Biochemist: The target is the P/Homo B domain of mouse neuroendocrine convertase 1: NVPEKKECVVKDNNFEPRALKANGEVIVEIPTRACEGQENAIKSLEHVQFEATIEYSRRGDLHVTLTSAVGTSTVLLAERERDTSPNGFKNWDFMSVHTWGENPVGTWTLKITDMSGRMQNEGRIVNWKLILHGTSSQ

The starting nanobody, numbered sequentially like the target, is: ELQLVESGGGLVQAGGSLTVSCAASGFTFSNAIMHWSRQAPGKERELVATIFPSGWIFYADTVKGRFTISRDNAKNTLYLQMNSLKPEDTAMYYCARPDDDDDDRLYWGQGTQVTVSG

The two are predicted to dock like this:
């Protein structure tokens, strides 16, 4: 009675880690056809997961935003002043339902910023994947 | 069972060098983030250096250029090479690792004392 739920994994097997700048931003563009032409093609989203590995000197200083192909922005991670951890995020899952009903085909944008003022901060985004959950209808 | 055992501390004159080590067991060492931290008398524990499984390394500003963290995954051993030691480097030195499931929780060793005279 309900459309079959499907999952499309978007990743870049050739992604080179990108340095994260103290008091700056990094933008990662993620083009996708959302598994078009495959059994698991996604045409209407229910939710998305974004999984990332990030190495950072003080991870609570990071702000992470994901913008969908149609321009819907989601804050995946807000700054947390009391989180001084040097452990980064290892395969850390972020989830959003803000893109419900959207067509995912196009270029998504991940933005990572550190606006803390701590000039000694350093790190890098090591890898990521975007997991599209939805249906092939519509 | 997880164990972290530091060794190699001692007394050294200012300007000297010393290497401390941390023998690890009870977990997959090569997959772990490892830290060195230190605590001087009357002070809070402070991060000295971090090494990630990827090989990426972070140092506190107070030791950058003087200390070198390294790991030997075949021997499950973490090292801290300390050069150009200063009296303010005097502290108990601890290795630590975050828990795999709850990285707000750290496992600590017993520590090894480094005392820098002069």
């Amino acid at each position: 009675n309900v459309p079959e739920k499907k999952e499309c994994v978007v990743k870049d097997n050739n992604f080179e880690p990108r340095a994260l700048k103290a008091n700056g931003e990094v933008i990662v563009e993620i083009p996708t056809r959302a598994c078009e032409g495959q059994e698991n093609a996604i045409k209407s989203l229910e939710h998305v997961q974004f999984e990332a590995t990030i190495e950072y000197s003080r991870r609570g200083d990071l702000h992470v935003t994901l913008t969908s192909a149609v321009g819907t922005s989601t804050v995946l991670l807000a700054e947390r002043e009391r989180d001084t951890s040097p452990n980064g995020f290892k395969n850390w899952d972020f989830m959003s339902v803000h893109t419900w009903g959207e067509n995912p085909v196009g270029t998504w944008t991940l933005k990572i910023t550190d606006m803390s003022g701590r000039m000694q901060n350093e790190g890098r985004i090591v890898n990521w994947k975007l997991i599209l959950h939805g249906t092939s209808s519509q | 069972e997880l164990q972290l055992v530091e060794s190699g501390g001692g007394l050294v004159q200012a300007g000297g060098s010393l290497t401390v080590s941390c023998a690890a067991s009870g977990f997959t060492f090569s997959n772990a983030i490892m830290h060195w931290s230190r605590q001087a008398p009357g002070k809070e524990r402070e991060l000295v250096a971090t090494i990630f499984p990827s090989g990426w390394i972070f140092y506190a500003d107070t030791v950058k250029g003087r200390f070198t963290i390294s790991r030997d995954n075949a021997k499950n051993t973490l090292y801290l090479q300390m050069n150009s030691l200063k009296p303010e480097d005097t502290a108990m030195y601890y290795c630590a690792r975050p828990d795999d499931d709850d990285d707000d929780r750290l496992y600590w060793g017993q520590g090894t004392q480094v005392t820098v005279s002069g």

Structural biologist: Every structure and outcome here is computed, and no binding has been measured.

Biochemist: How does the first trial, F58Q in the binder's CDR2, affect predicted affinity?

Structural biologist: Predicted affinity decreases. Phe58 rests against target Ser57 and Glu122, whereas glutamine keeps only Ser57. Binder Asp61 gains a hydrogen bond to target Gln120, but contacts with target Pro86, Asn87 and Arg59 are lost. This spot may prefer a nonpolar side chain. The starting design stays.

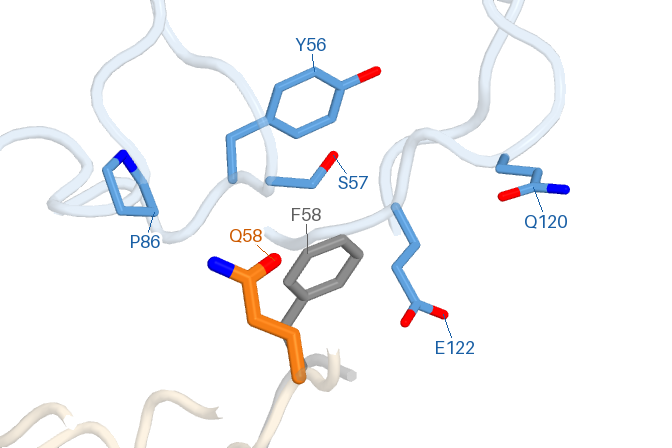
F58Q beside target Ser57 and Glu122, with the old side chain gray, the new one orange and target residues blue. The close-ups each come from a single predicted structure, whose polar contacts are dashed; some don't hold up in repeat predictions, and the text doesn't count them.

Biochemist: Rank W56F/F58I against the running best.

Structural biologist: The variant is predicted to bind far more strongly and becomes the running best. In CDR2, Phe56 keeps tryptophan's contacts with target Glu55, Gly123 and Arg124 but gives up Glu122. Ile58 retains target Ser57 and Glu122 and adds target Tyr56. The smaller hydrophobic pair may fit more snugly, though neither swap can be credited alone.

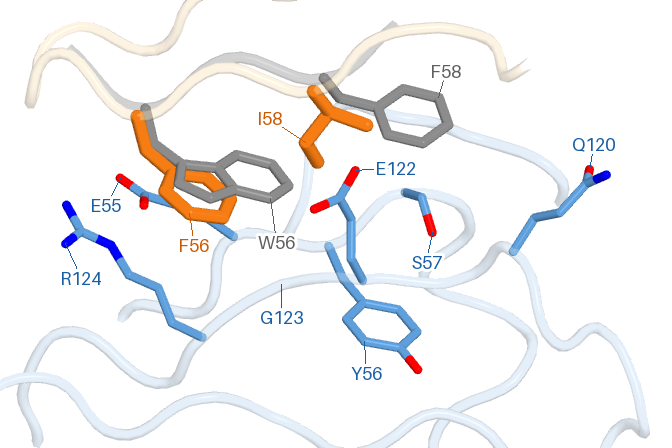
W56F/F58I with target Glu55, Tyr56, Ser57 and Glu122 to Arg124.

Biochemist: Would you estimate that P98H strengthens, weakens or preserves binding?

Structural biologist: Weakens it greatly, by this prediction. Pro98 in CDR3 lies against target Asn87, and with histidine the binder cannot be placed reliably. Proline's compact, rigid ring may shape the loop, and it stays.

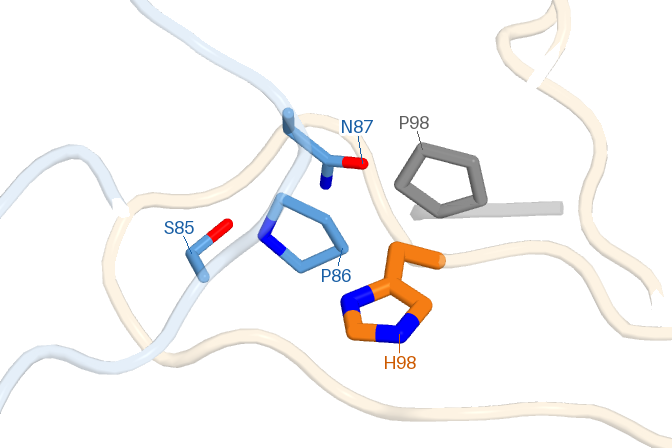
P98H near target Ser85, Pro86 and Asn87.

Biochemist: What does F52Y/D104S do to affinity?

Structural biologist: No discernible effect is predicted, so the pair is not adopted. In CDR2, Tyr52 still meets target Glu55 and adds hydrogen bonds to the backbone of target Tyr56 and Pro86. In CDR3, Ser104 gives up the salt bridge to target Arg59. Binder Ile58 also loses target Tyr56. The swaps could be neutral or could cancel.

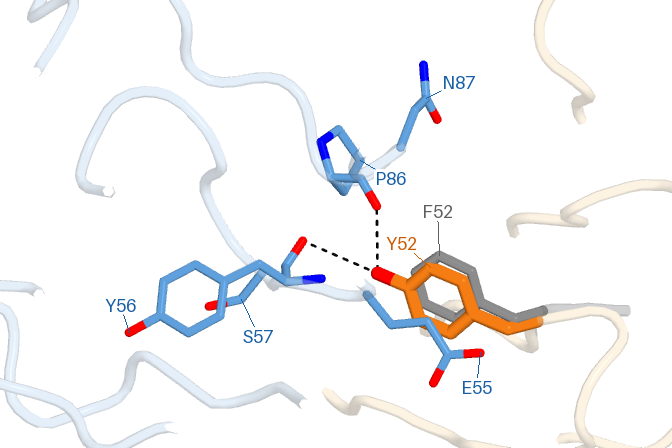
F52Y with target Glu55, Tyr56 and Pro86.

Biochemist: Which ranks higher, F52Y alone or the running best?

Structural biologist: The running best probably binds more strongly in the model, and it stays. Tyrosine again keeps the target Glu55 contact and adds the same backbone hydrogen bonds. They may not repay the cost of stripping water from its hydroxyl.

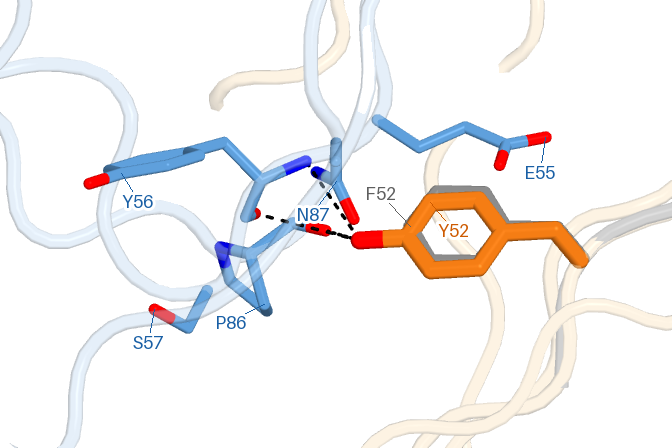
F52Y beside target Glu55, Tyr56 and Pro86.

Biochemist: What is your best estimate for F52N?

Structural biologist: Much weaker predicted binding. Binder Phe52 sits against target Glu55, while the asparagine variant yields no dependable arrangement to inspect. A small amide presumably cannot replace the ring's broad surface, so phenylalanine remains.

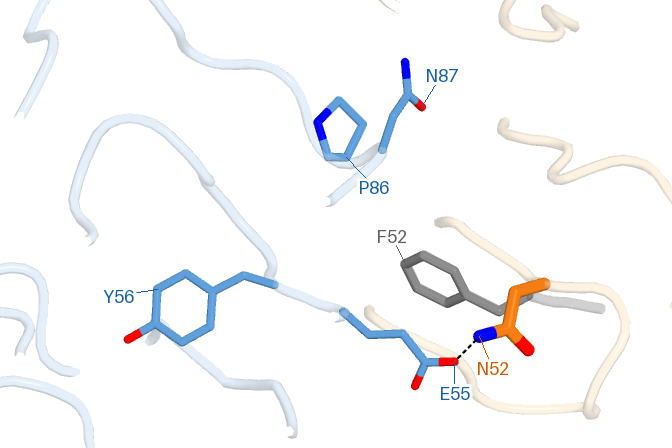
F52N near target Glu55, Pro86 and Asn87.

Biochemist: Evaluate D104S on its own.

Structural biologist: Predicted affinity increases, giving a new running best. Serine loses the salt bridge and only grazes target Arg59, Asp83, Ser85 and Asn87, while binder Arg105 gains a backbone hydrogen bond to target Asn87. In the starting design, binder Asp104 lies near target Asp83, so removing its charge may relieve repulsion. This also suggests that F52Y offsets the gain in the paired trial.

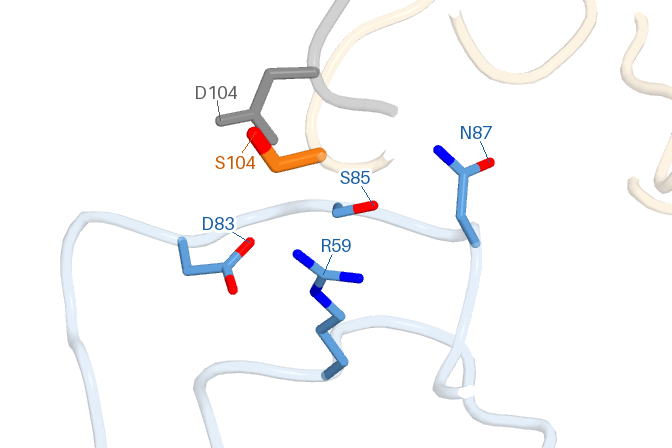
D104S among target Arg59, Asp83, Ser85 and Asn87.

Biochemist: How does S54T rank against the running best?

Structural biologist: It appears slightly stronger in the prediction and is carried forward. Threonine keeps this CDR2 position's hydrogen bonds to target Glu55 and Arg124 and adds packing against that glutamate, plausibly through its extra methyl group.

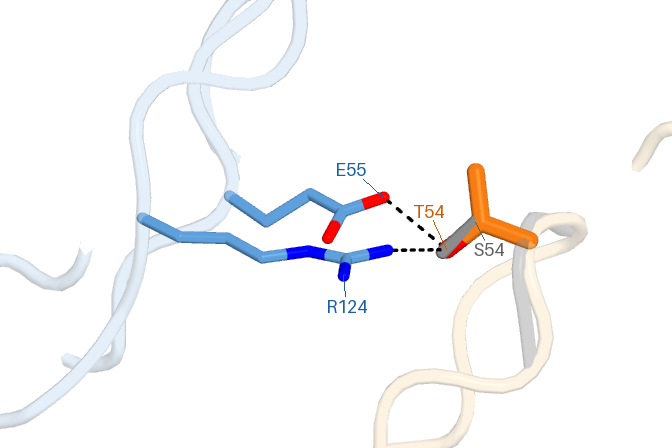
S54T with target Glu55 and Arg124.

Biochemist: On this background, does F52Y strengthen, weaken or preserve binding?

Structural biologist: Weakens it, as modelled, so Phe52 stays. Tyrosine makes the same backbone hydrogen bonds, binder Asp61 gains one to target Gln120, and binder Asp103 settles against target Asn87. These added contacts do not explain the decline, though a cost for burying the hydroxyl would fit.

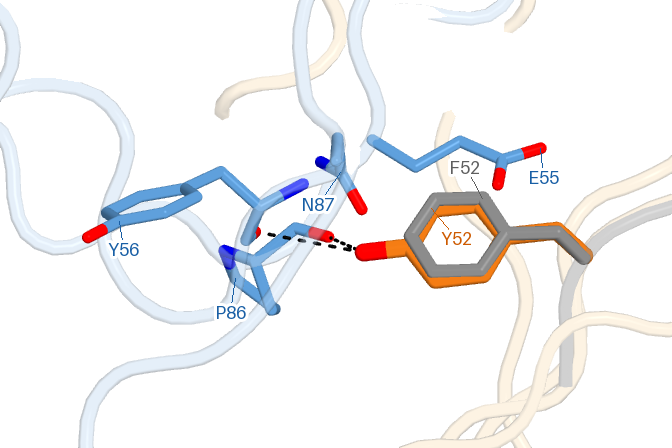
F52Y near target Glu55, Tyr56, Pro86 and Asn87.

Biochemist: What is the effect of T50F on affinity?

Structural biologist: Predicted affinity falls sharply, and the swap is dropped. Thr50 in CDR2 only brushes target Pro86, and phenylalanine leaves no trustworthy model of the complex. The ring may be too large for the space.

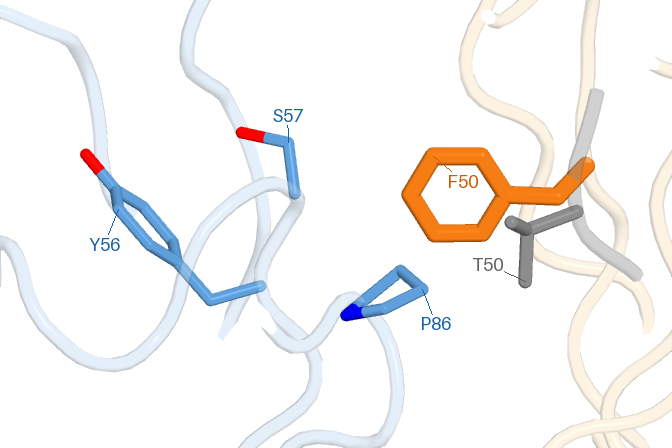
T50F near target Tyr56, Ser57 and Pro86.

Biochemist: Rank I58F/S104G against the running best.

Structural biologist: The running best is predicted to bind far more strongly, and it stays. Binder Phe58 keeps isoleucine's partners and adds target Pro86, while binder Phe52 and Phe56 pick up target Asn87 and Glu122, respectively. Gly104 in CDR3 merely skims target Arg59 and Asn87. Glycine might loosen the loop, or the ring might crowd its neighbours, but this trial cannot separate them.

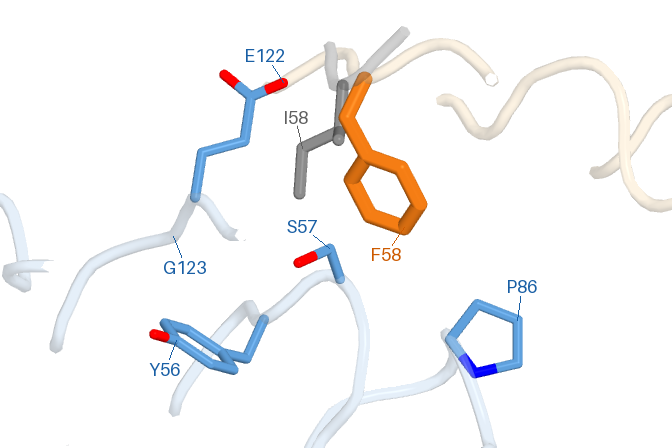
I58F with target Tyr56, Ser57, Pro86 and Glu122.

Biochemist: Would you expect S104T to strengthen, weaken or preserve binding?

Structural biologist: Preserve it, by this prediction. Threonine leans on target Asp83, which serine hardly reaches, without evident benefit. Either small hydroxyl residue seems acceptable, and serine remains.

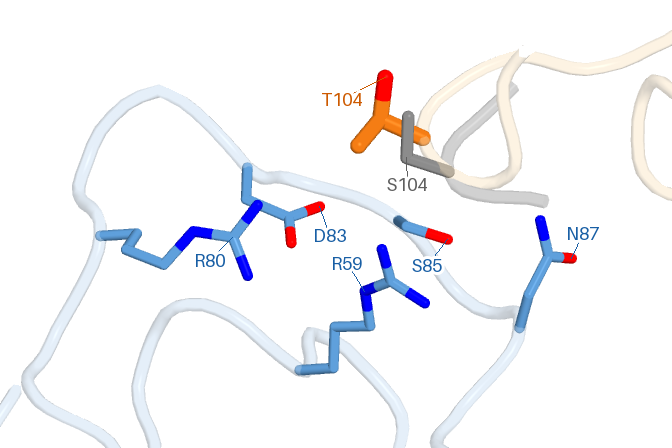
S104T among target Arg59, Asp83, Ser85 and Asn87.

Biochemist: Evaluate the effect of T50I.

Structural biologist: Computed affinity shows no real change, so Thr50 stays. Isoleucine makes fuller contact with target Pro86, and binder Phe52 gains target Asn87, but binder His35 loses its contact with that proline. The trade may be even, and the site seems to accommodate a branched side chain better than a ring.

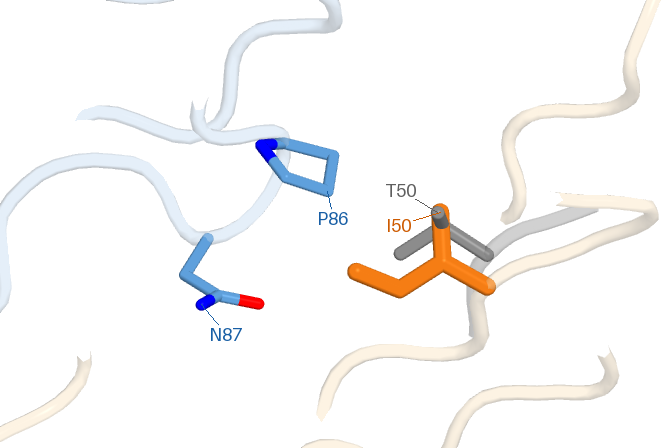
T50I beside target Pro86 and Asn87.

Biochemist: Which ranks higher, F56Y or the running best?

Structural biologist: Neither; their predicted binding looks equivalent, and phenylalanine is retained. Both rings lie against target Glu55, Gly123 and Arg124. Binder Asp103 gains a hydrogen bond and packing with target Trp92, to no apparent advantage.

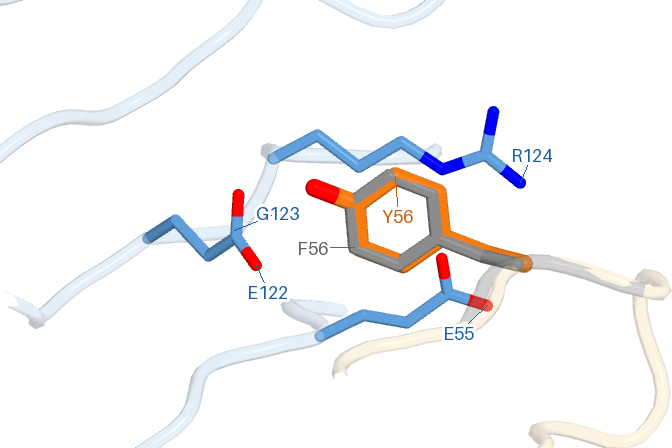
F56Y with target Glu55, Gly123 and Arg124.

Biochemist: What is your best estimate for D103Y?

Structural biologist: It weakens predicted binding and is set aside. Asp103 in CDR3 forms a salt bridge with target Arg59 and a backbone hydrogen bond to target Asn87. Tyrosine keeps that bond, adds another to the asparagine's backbone and lies against target Asn87 and Lys90. Binder Ser104 also gains a backbone hydrogen bond to target Ser85. Losing the salt bridge probably outweighs these gains.

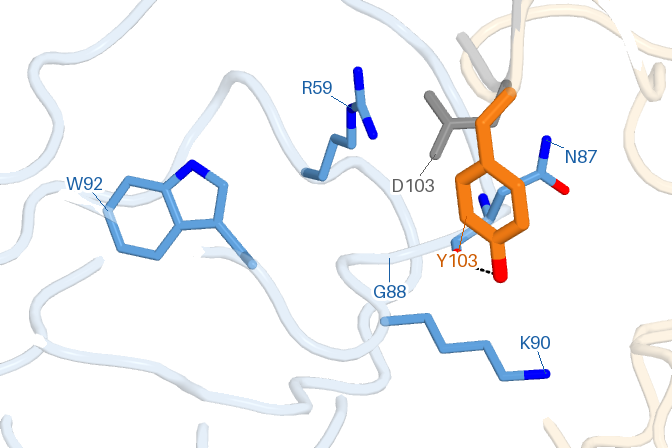
D103Y near target Arg59, Asn87 and Lys90.

Biochemist: Which design is best overall?

Structural biologist: The one carrying S54T/W56F/F58I/D104S, predicted to bind far better than the start, with a confidently modelled interface: ELQLVESGGGLVQAGGSLTVSCAASGFTFSNAIMHWSRQAPGKERELVATIFPTGFIIYADTVKGRFTISRDNAKNTLYLQMNSLKPEDTAMYYCARPDDDDDSRLYWGQGTQVTVSG

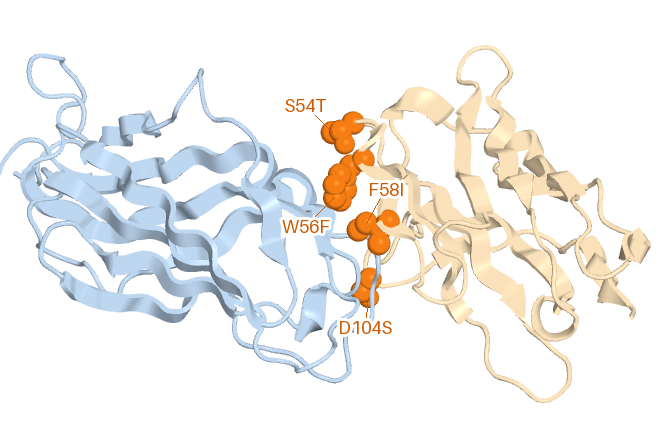
The final complex, with the target pale blue, the binder pale orange and the S54T/W56F/F58I/D104S side chains as orange spheres.

Biochemist: What does this target want from a binder?

Structural biologist: In CDR2, the predictions favor Phe52 against target Glu55, a small hydroxyl residue at 54, with threonine slightly ahead, and phenylalanine or tyrosine at 56 over target Glu55, Gly123 and Arg124. They favor nonpolar Ile58, at least alongside binder Phe56, against target Tyr56, Ser57 and Glu122. Binder Lys64 pairs with that last glutamate.

Target Pro86 and Asn87 are held by binder Ile33, His35, Leu47, Pro98, Asp103, Arg105 and Leu106, most of them untested by swaps. In CDR3, the predictions favor proline at 98, aspartate at 103 facing target Arg59, and neutral serine or threonine at 104.

On the binder, they argue against phenylalanine at 50, tyrosine or asparagine at 52, glutamine at 58, histidine at 98, tyrosine at 103 and the I58F/S104G pair. Extra contacts alone are a poor guide, since several variants gain them and still lose predicted affinity.